Edits at the interface between a nanobody and a DUF2187 domain-containing protein

In the computed models, the binder covered one face of the DUF2187 domain-containing protein from Bacillus, a surface of strands and neighbouring loops where basic side chains sit among aliphatic and aromatic ones. The binder was a nanobody, a single antibody domain that meets its target mainly through three variable loops (CDR1 to CDR3). Every structure and outcome here was computed: a prediction model's view of the interface, not a laboratory assay, decided each label. Whether any of these designs really binds is unknown.

Target sequence: MQAKIGETIVFERDGMEITGIVIKKYERSILIEIVTVMGGDFPYDRTVVNHKKYRLCIDKNKWETFYV

Starting binder sequence: EVQLVESGGGLVQPGGSLRLSCAASGRTDGKVLMAWFRQAPGQEREFVAGIELDDDITLYADSVRGRFTNSRDNSKNTLYLQMNSLRAEDTAVYYCAAAADIDTDDFDRPEDYGYWGQGTLVTVSS

Here is the predicted structure of the unmutated complex.
């Protein structure tokens, strides 16, 4: 499963739970804009996350959830 | 193979500006991540700013965001770091680095960069 540009993902890094919006997709990873950080201080505005290390953030009010 | 040469370091007063250049030669594919790292005396190299070369998407350490800007010249052979509002804590040797592929998820680790310049010294002192 791979996130698409514009989707929100969540991943864990260095004991933090981090959410971000996908700006670009590569073969093995995504480049994201950081949105929220829980459990620490993540000192960058953007980062790269391997496809195996994140999950989609699913909001029950979004149409993606509505159609499942 | 990529070869990297930095220039533009020097002595500047707090609040001043400098522009660093990194001349890149050799093969660069669109998936290359280029970055500036810096190393102050007694410290490890730390990530400052990055740019992925496919779409020129930038990444910044929060300590420099809003003050430093990564860019490339029109020929795409030179990476610039425009450093404004310089502070004493910005004093360091600045290194240009390249990873062969942006598909690393540890972009802030020097170990993941295969190509390095020699460094250029920036001193911010009154």
């Amino acid at each position: 499963m791979q996130a698409k540009i514009g989707e929100t993902i969540v991943f864990e890094r260095d004991g933090m739970e981090i959410t971000g919006i996908v700006i670009k997709k590569y073969e093995r990873s995504i480049l994201i804009e950081i949105v929220t950080v829980m459990g620490g201080d993540f000192p960058y505005d953007r980062t790269v996350v391997n496809h195996k290390k994140y999950r989609l953030c699913i909001d029950k009010n979004k149409w993606e959830t509505f159609y499942v | 193979e990529v070869q990297l040469v930095e220039s533009g370091g020097g002595l500047v007063q707090p609040g001043g500006s400098l522009r660093l250049s990194c001349a890149a030669s050799g093969r660069t594919d669109g998936k290359v991540l280029m970055a500036w790292f810096r190393q102050a005396p007694g410290q490890e190299r730390e990530f400052v700013a990055g740019i992925e070369l496919d779409d020129d998407i930038t990444l910044y350490a929060d300590s420099v965001r809003g003050r430093f800007t990564n860019s490339r010249d029109n020929s795409k052979n030179t990476l610039y770091l425009q450093m404004n509002s310089l502070r004493a804590e910005d004093t360091a040797v600045y290194y240009c680095a390249a990873a062969a592929d942006i598909d690393t998820d540890d972009f802030d680790r020097p170990e993941d960069y295969g190509y390095w310049g020699q460094g250029t010294l920036v001193t911010v002192s009154s």

Residues are numbered sequentially along each chain shown, not by an antibody scheme. In the starting model, CDR2 supplied Glu52, Asp54 and Asp55, which faced the target's Lys24, and Ile57 and Leu59, which lay against its Leu31 and Arg46. The framework residues just after CDR2 ran along the target's Pro43, Tyr44 and Asp45. In CDR3, Asp103 paired with the target's Arg28 and Asp105 with its Lys53, while Phe107 and Asp108 met Tyr44. Each variant below was compared with the parent sequence, meaning the best design up to that point.

Variant 1. The edits were L59T in CDR2 and T104W in CDR3. Leu59 had rested against the target's Leu31 and Arg46, while Thr104 had only grazed its Val48. The L59T, T104W variant was predicted to bind much less strongly than the parent sequence, which was kept. Its placement was too uncertain for new contacts to be read. Threonine offers less hydrophobic surface than leucine, which may have contributed, but this pair alone could not divide the blame.

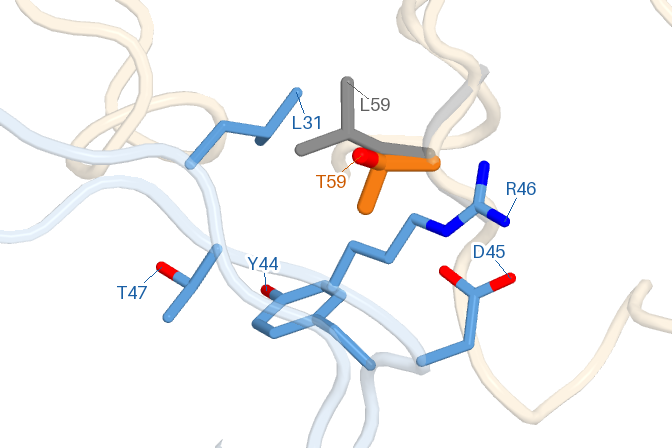
Close-up of L59T laid onto the parent pose, with the old side chain in gray, the new one in orange and the target's Leu31, Tyr44, Asp45, Arg46 and Thr47 in blue. Throughout, dashed lines are the polar contacts of just the one model drawn; the description keeps to bonds found in a majority of the models.

Variant 2. The edits were I57E in CDR2 and F107H in CDR3. Ile57 had touched the target's Lys24, Leu31 and Arg46, and Phe107 its Tyr44 and Thr47. Set against the parent sequence, the I57E, F107H variant was predicted to be worse by a wide margin, and the parent stayed in place. No reliable arrangement emerged for either new residue. Both edits replaced a hydrophobic side chain with a more polar one, a likely cost, though the share of each was unresolved.

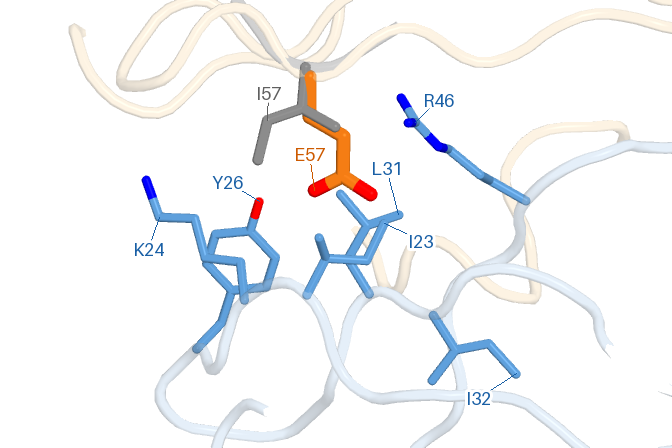
Close-up of I57E laid onto the parent pose, near the target's Ile23, Lys24, Tyr26, Leu31, Ile32 and Arg46.

Variant 3. The single edit was F107W, in CDR3. Phe107 had lain against the target's Tyr44 and Thr47. By the model's reckoning, the F107W variant was a weaker binder than the parent sequence, which was retained. The new tryptophan could not be placed with confidence. It is aromatic like phenylalanine but larger, so its extra bulk may have fitted poorly.

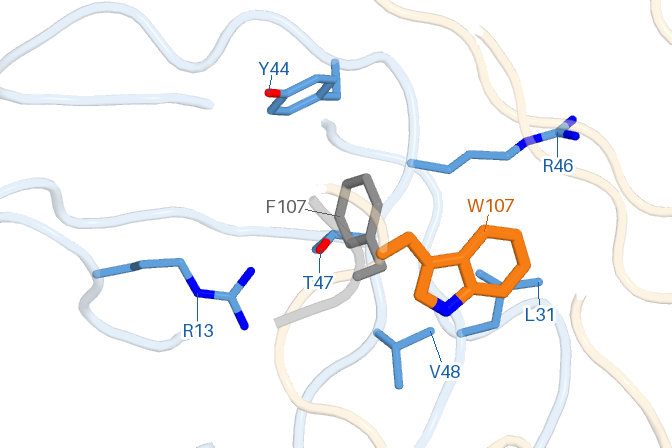
Close-up of F107W, near the target's Arg13, Leu31, Tyr44, Arg46, Thr47 and Val48.

Variant 4. The edit was L59T alone, in CDR2, where Leu59 had covered parts of the target's Leu31 and Arg46. Computed against the parent sequence, the outcome for L59T was strongly negative for binding, so leucine remained. Again the predicted placement was too unsure to give contacts. This variant isolated the edit from T104W and showed that L59T was enough for a large predicted loss, probably because a small polar side chain replaced a larger hydrophobic one.

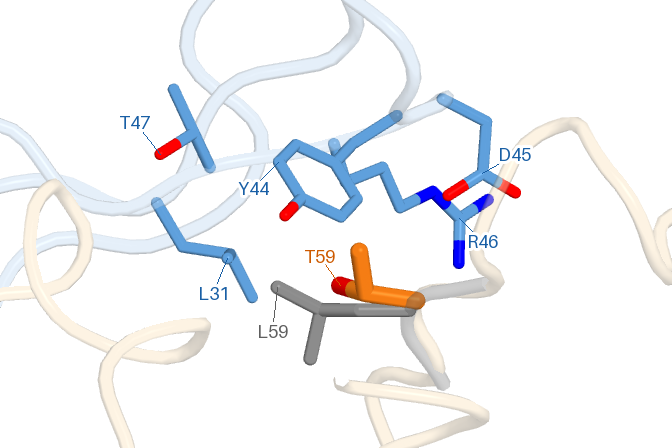
Close-up of L59T laid onto the parent pose, near the target's Leu31, Tyr44, Asp45, Arg46 and Thr47.

Variant 5. The edits were I57S in CDR2 and D108Y in CDR3. Ile57 had touched the target's Lys24, Leu31 and Arg46; Asp108 had met Tyr44 both by contact and through a hydrogen bond. The I57S, D108Y variant was expected to bind far less strongly than the parent sequence, which went forward unchanged. The model settled on no dependable position for either residue. Loss of isoleucine's hydrophobic surface is one plausible cause, but the effect of tyrosine at 108 could not be separated from it.

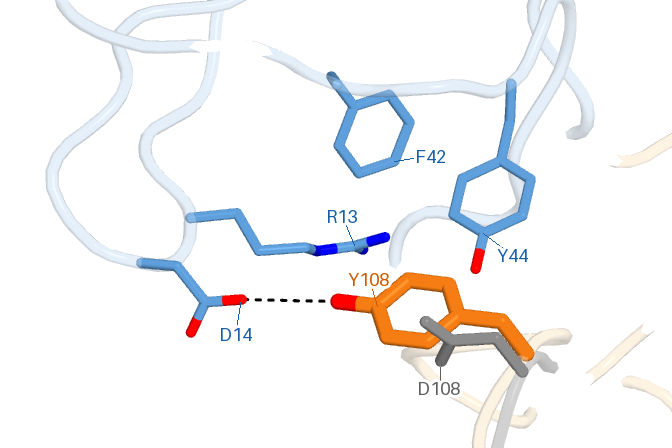
Close-up of D108Y, near the target's Arg13, Asp14, Phe42 and Tyr44.

Variant 6. The edits were I57E in CDR2 and D105S in CDR3. Ile57 had the contacts already described. Asp105 had formed a salt bridge with the target's Lys53, touched Val49 and Asn50, and hydrogen-bonded to Arg13 through its backbone. Against the parent sequence, the I57E, D105S variant was predicted to be much worse, and neither edit was kept. The contacts could not be read reliably. Serine has no charge to pair with Lys53, which may have been part of the loss.

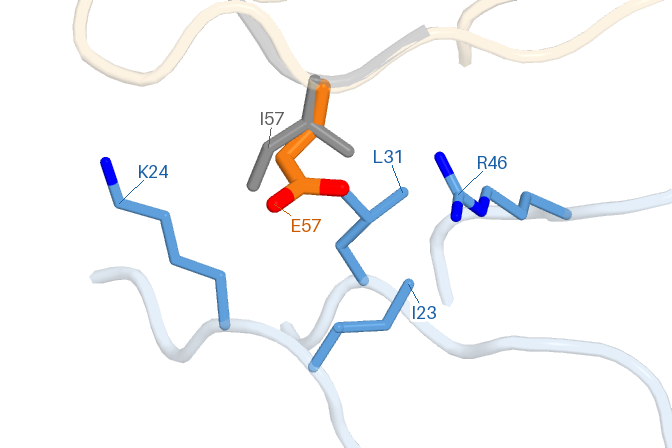
Close-up of I57E laid onto the parent pose, near the target's Ile23, Lys24, Leu31 and Arg46.

Variant 7. The edits were I102L and D108H, both in CDR3. Ile102 had touched the target's Tyr26, and Asp108 had contacted and hydrogen-bonded to Tyr44. By the model's reckoning, the I102L, D108H variant was a stronger binder than the parent sequence, and it became the new parent. Leu102 kept Tyr26 and added a backbone hydrogen bond to Ser29. His108 reached Phe42 as well as Tyr44, and its side chain hydrogen-bonded to Thr47 and to the backbone of Arg46. An aromatic, polar histidine plausibly suited this mixed surface, although the two edits were not tested apart. Some contacts disappeared, including the salt bridge between the binder's Arg65 and the target's Asp45.

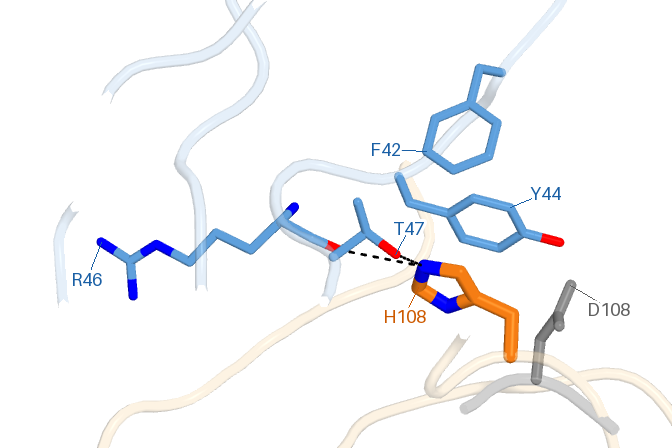
Close-up of D108H, near the target's Phe42, Tyr44, Arg46 and Thr47.

Variant 8. The edits were D54W in CDR2 and D105W in CDR3. Asp54 had paired with the target's Lys24; Asp105 had paired with Lys53 and hydrogen-bonded to Arg13 through its backbone. Computed against the parent sequence, the outcome for D54W, D105W was negative for binding, and both aspartates stayed. Trp54 held no lasting contact and Trp105 only brushed Val48, while the binder's Glu52 lost its salt bridge with Lys24 and Asp55 its contact there. Replacing two acids that faced lysines with uncharged side chains probably explains much of this.

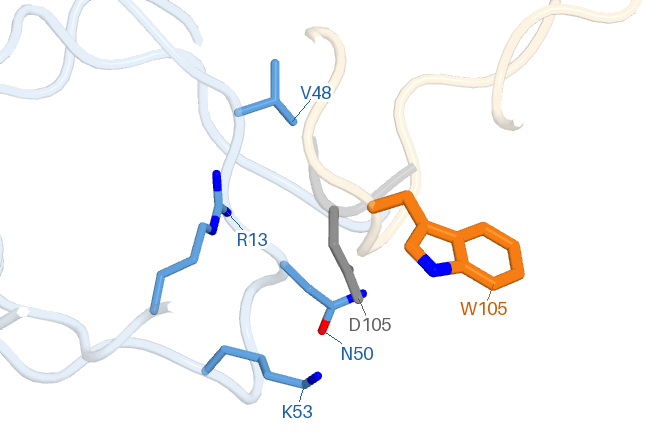
Close-up of D105W, near the target's Arg13, Val48, Asn50 and Lys53.

Variant 9. The edits were D29F in CDR1 and D106N in CDR3. Asp29 had no lasting contact with the target, whereas Asp106 had formed a salt bridge with its Arg13. The D29F, D106N variant was predicted to bind more strongly than the parent sequence, and both edits were carried forward. Phe29 still made no lasting contact, and Asn106 touched Arg13 only lightly. The contacts therefore do not explain the predicted gain, and neither edit can be given the credit.

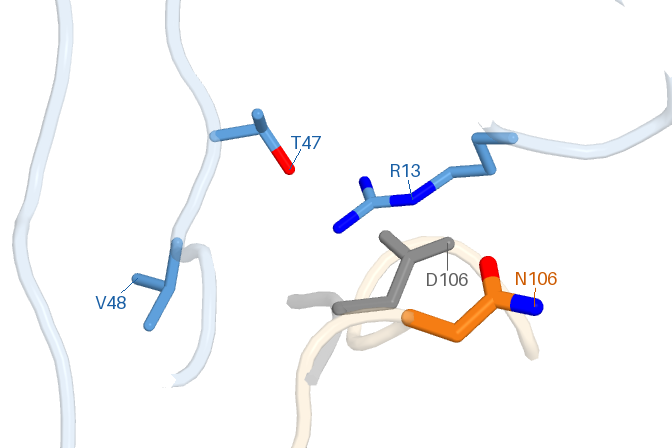
Close-up of D106N, near the target's Arg13, Thr47 and Val48.

Variant 10. The edits were D54L in CDR2 and D105T in CDR3. Asp54 had paired with the target's Lys24, and Asp105 with Lys53 while also touching Val49. Compared with the parent sequence, the D54L, D105T variant was predicted to be far worse and was set aside. Leu54 met Tyr26 instead, Thr105 made only slight contact with Arg13 and Val48, and His108 lost its hydrogen bond to the backbone of Arg46. The removal of two negative charges that had faced lysines is the likeliest reason.

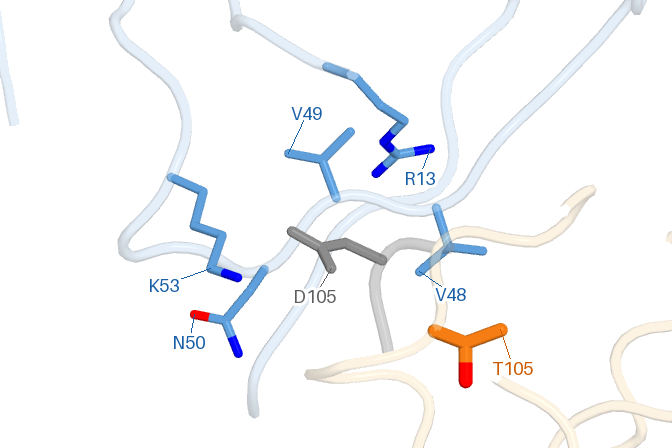
Close-up of D105T, near the target's Arg13, Val48, Val49, Asn50 and Lys53.

Variant 11. The edits were L102S and H108F, both in CDR3. Leu102 had touched the target's Tyr26 and hydrogen-bonded to Ser29 through its backbone. His108 had covered Phe42, Tyr44 and Thr47 and hydrogen-bonded to the backbone of Arg46. By the model's reckoning, the L102S, H108F variant was about as good a binder as the parent sequence, which was left as it was. Ser102 had no lasting contacts, but Phe108 kept the same three neighbours without the hydrogen bond. The predicted binding pose also shifted, and Asp54 gained a salt bridge with Arg28. The shared aromatic character of histidine and phenylalanine may have helped to hold the level.

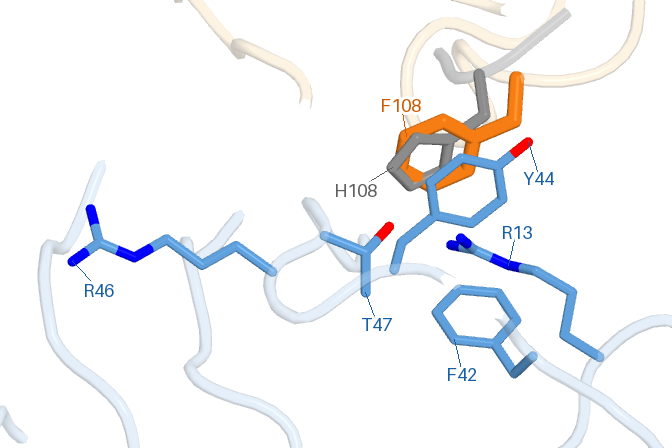
Close-up of H108F, near the target's Arg13, Phe42, Tyr44, Arg46 and Thr47.

Variant 12. The single edit was T58P, in CDR2. Thr58 had met the target through a backbone hydrogen bond to Arg46. Computed against the parent sequence, the outcome for T58P was positive for binding, and proline was carried forward. Pro58 kept the backbone hydrogen bond to Arg46. In CDR3, Asp105 exchanged its backbone hydrogen bond to Arg13 for a salt bridge with the same residue, and Asn106 gained contact with Arg13 and a backbone hydrogen bond to Thr47. Proline is more rigid than threonine, so a steadier loop may have helped.

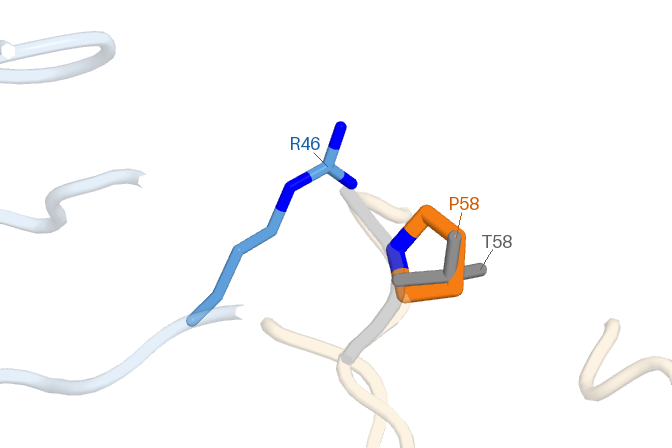
Close-up of T58P, near the target's Arg46.

Variant 13. The edit was L59R, in CDR2, where Leu59 still lay against the target's Leu31 and Arg46. The L59R variant was predicted to bind much less strongly than the parent sequence, so leucine was retained. No trustworthy placement was available for Arg59. The likely reason is that a positive charge, in place of a hydrophobic side chain, was poorly suited to a site beside Arg46.

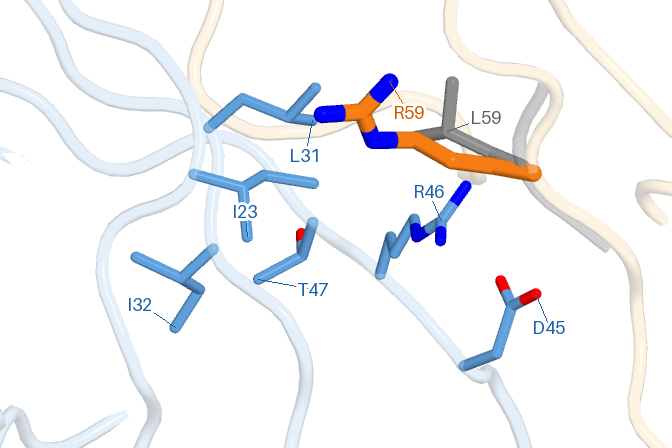
Close-up of L59R laid onto the parent pose, near the target's Ile23, Leu31, Ile32, Asp45, Arg46 and Thr47.

Variant 14. The edits were G30S in CDR1 and D54E in CDR2. Gly30 had no lasting contact with the target, and Asp54 had formed a salt bridge with Lys24. Set against the parent sequence, the G30S, D54E variant was predicted to be equivalent, and neither edit was adopted. Ser30 also made no lasting contact, while Glu54 preserved the salt bridge. Glutamate carries the same negative charge as aspartate, which probably accounts for the retained pairing.

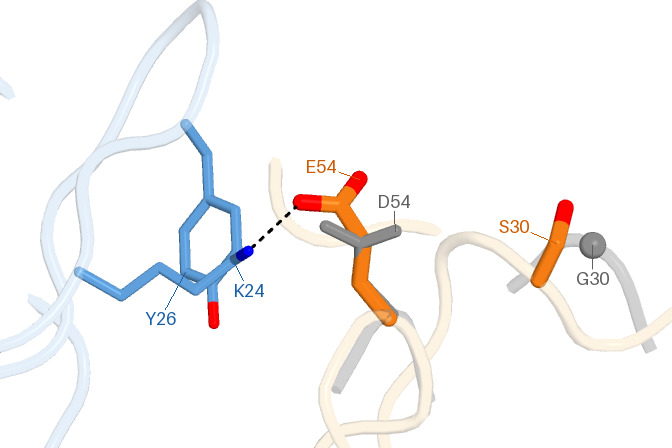
Close-up of D54E and G30S, near the target's Lys24 and Tyr26.

Variant 15. The edits were D103Y and N106F, both in CDR3. Asp103 had formed a salt bridge with the target's Arg28 and a backbone hydrogen bond to Asn50. Asn106 had touched Arg13 and made backbone hydrogen bonds to Thr47 and Val48. By the model's reckoning, the D103Y, N106F variant was a far weaker binder than the parent sequence, which remained the reference. Tyr103 kept its contact with Arg28 and its backbone hydrogen bond but not the salt bridge, and Phe106 touched Arg13 and Phe42 without the backbone hydrogen bonds. The lost charge at 103 may have contributed, but the pair cannot show how much each edit cost.

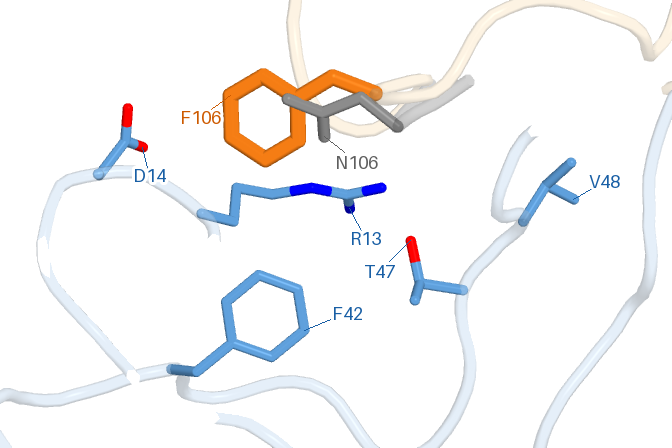
Close-up of N106F, near the target's Arg13, Asp14, Phe42, Thr47 and Val48.

Variant 16. The edits were D54E in CDR2 and D105G in CDR3. Asp54 had paired with the target's Lys24. Asp105 had formed salt bridges with Arg13 and Lys53 and touched Val49 and Asn50. Computed against the parent sequence, the outcome for D54E, D105G was strongly negative for binding, and both aspartates remained. Glu54 again preserved the pairing with Lys24, but Gly105 kept only backbone hydrogen bonds, to Arg13 and Thr47. Because D54E had been part of an equivalent variant, the loss points mainly to glycine's missing acidic side chain.

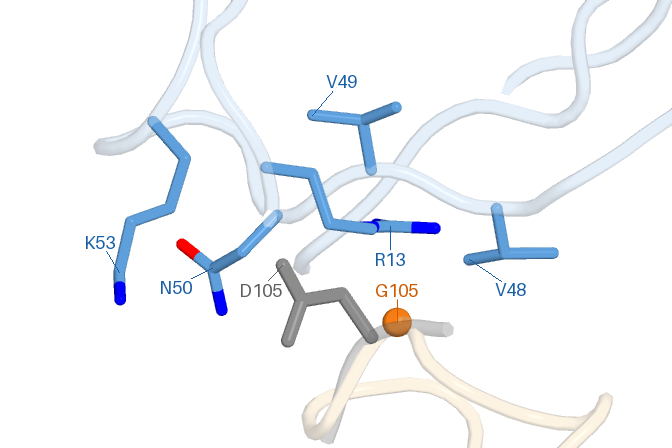
Close-up of D105G, near the target's Arg13, Val48, Val49, Asn50 and Lys53.

Variant 17. The single edit was F107I, in CDR3. In the current parent, Phe107 lay against the target's Val48. The F107I variant was predicted to bind about as strongly as the parent sequence, and phenylalanine was kept. Ile107 touched Thr47 as well as Val48, while Asp105 lost its salt bridge with Arg13 and Asn106 lost its contact there and its hydrogen bond to Thr47. Isoleucine is also hydrophobic and no bulkier than phenylalanine, which may be why it was tolerated.

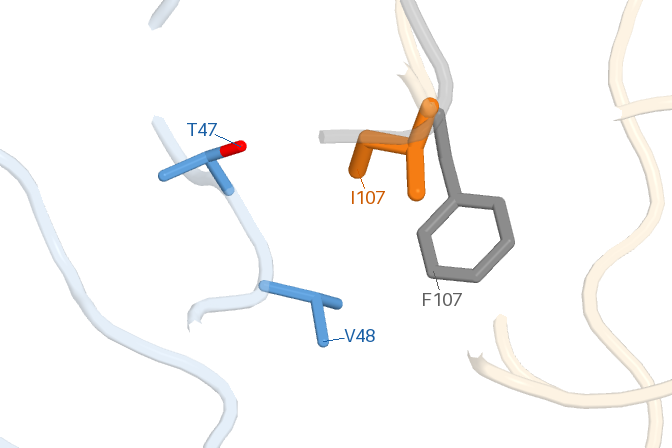
Close-up of F107I, near the target's Thr47 and Val48.

Variant 18. The edits were D54N and I57F, both in CDR2. Asp54 had paired with the target's Lys24, and Ile57 had touched Lys24, Leu31 and Arg46. Against the parent sequence, the D54N, I57F variant was predicted to be much worse, and neither edit was kept. Its placement was too doubtful for contacts to be described. Asparagine lacks the charge that had paired with Lys24, a probable part of the loss, but the effect of the larger phenylalanine was not isolated.

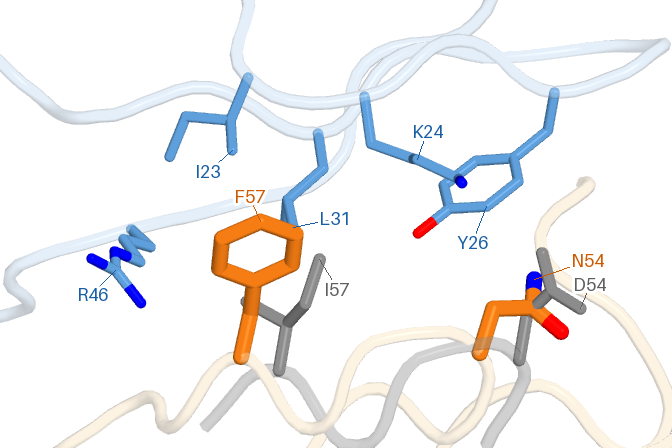
Close-up of I57F and D54N, near the target's Ile23, Lys24, Tyr26, Leu31 and Arg46.

The best design overall was therefore the one reached with T58P. It carried D29F, T58P, I102L, D106N and D108H, and was predicted to bind far more strongly than the starting sequence.

Final binder sequence: EVQLVESGGGLVQPGGSLRLSCAASGRTFGKVLMAWFRQAPGQEREFVAGIELDDDIPLYADSVRGRFTNSRDNSKNTLYLQMNSLRAEDTAVYYCAAAADLDTDNFHRPEDYGYWGQGTLVTVSS

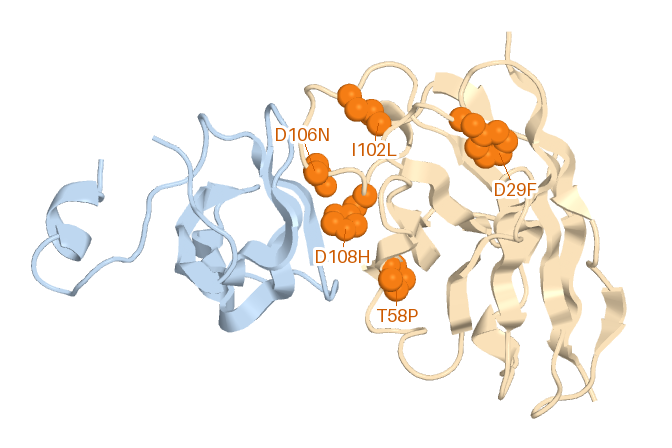
The whole final complex, with the target in pale blue, the binder in pale orange and the side chains that differ from the start shown as orange spheres.

What this target wants from a binder

The predictions favored acidic side chains facing the target's basic residues. At binder position 54, aspartate paired with Lys24, and glutamate appeared equally suitable; tryptophan, leucine and asparagine all appeared in losing pairs. At 105, aspartate served Arg13 and Lys53, and every replacement tried accompanied a loss, with the glycine variant the most telling. Aspartate at 103 paired with Arg28, but its only replacement was tested alongside another edit.

Between these charges, the predictions favored hydrophobic contact. Leucine at 59 had the clearest support, since threonine and arginine each brought a large predicted loss as single edits. Isoleucine at 57 is best kept too, although its replacements were always tested in pairs. Position 107 accepted phenylalanine or isoleucine, while tryptophan was worse.

An aromatic side chain at 108 appeared to suit Phe42 and Tyr44: histidine came with a gain and phenylalanine held level, each alongside another edit, but tyrosine was left unresolved by its partner. Proline at 58 was favored on its own evidence. Asparagine at 106 arrived with a gain and sat where the backbone hydrogen-bonded to Thr47 and Val48, though its own share is unknown. Overall, the predictions advise against removing the acids that face Lys24 and Lys53, or placing polar or charged side chains where Leu59 meets Leu31 and Arg46.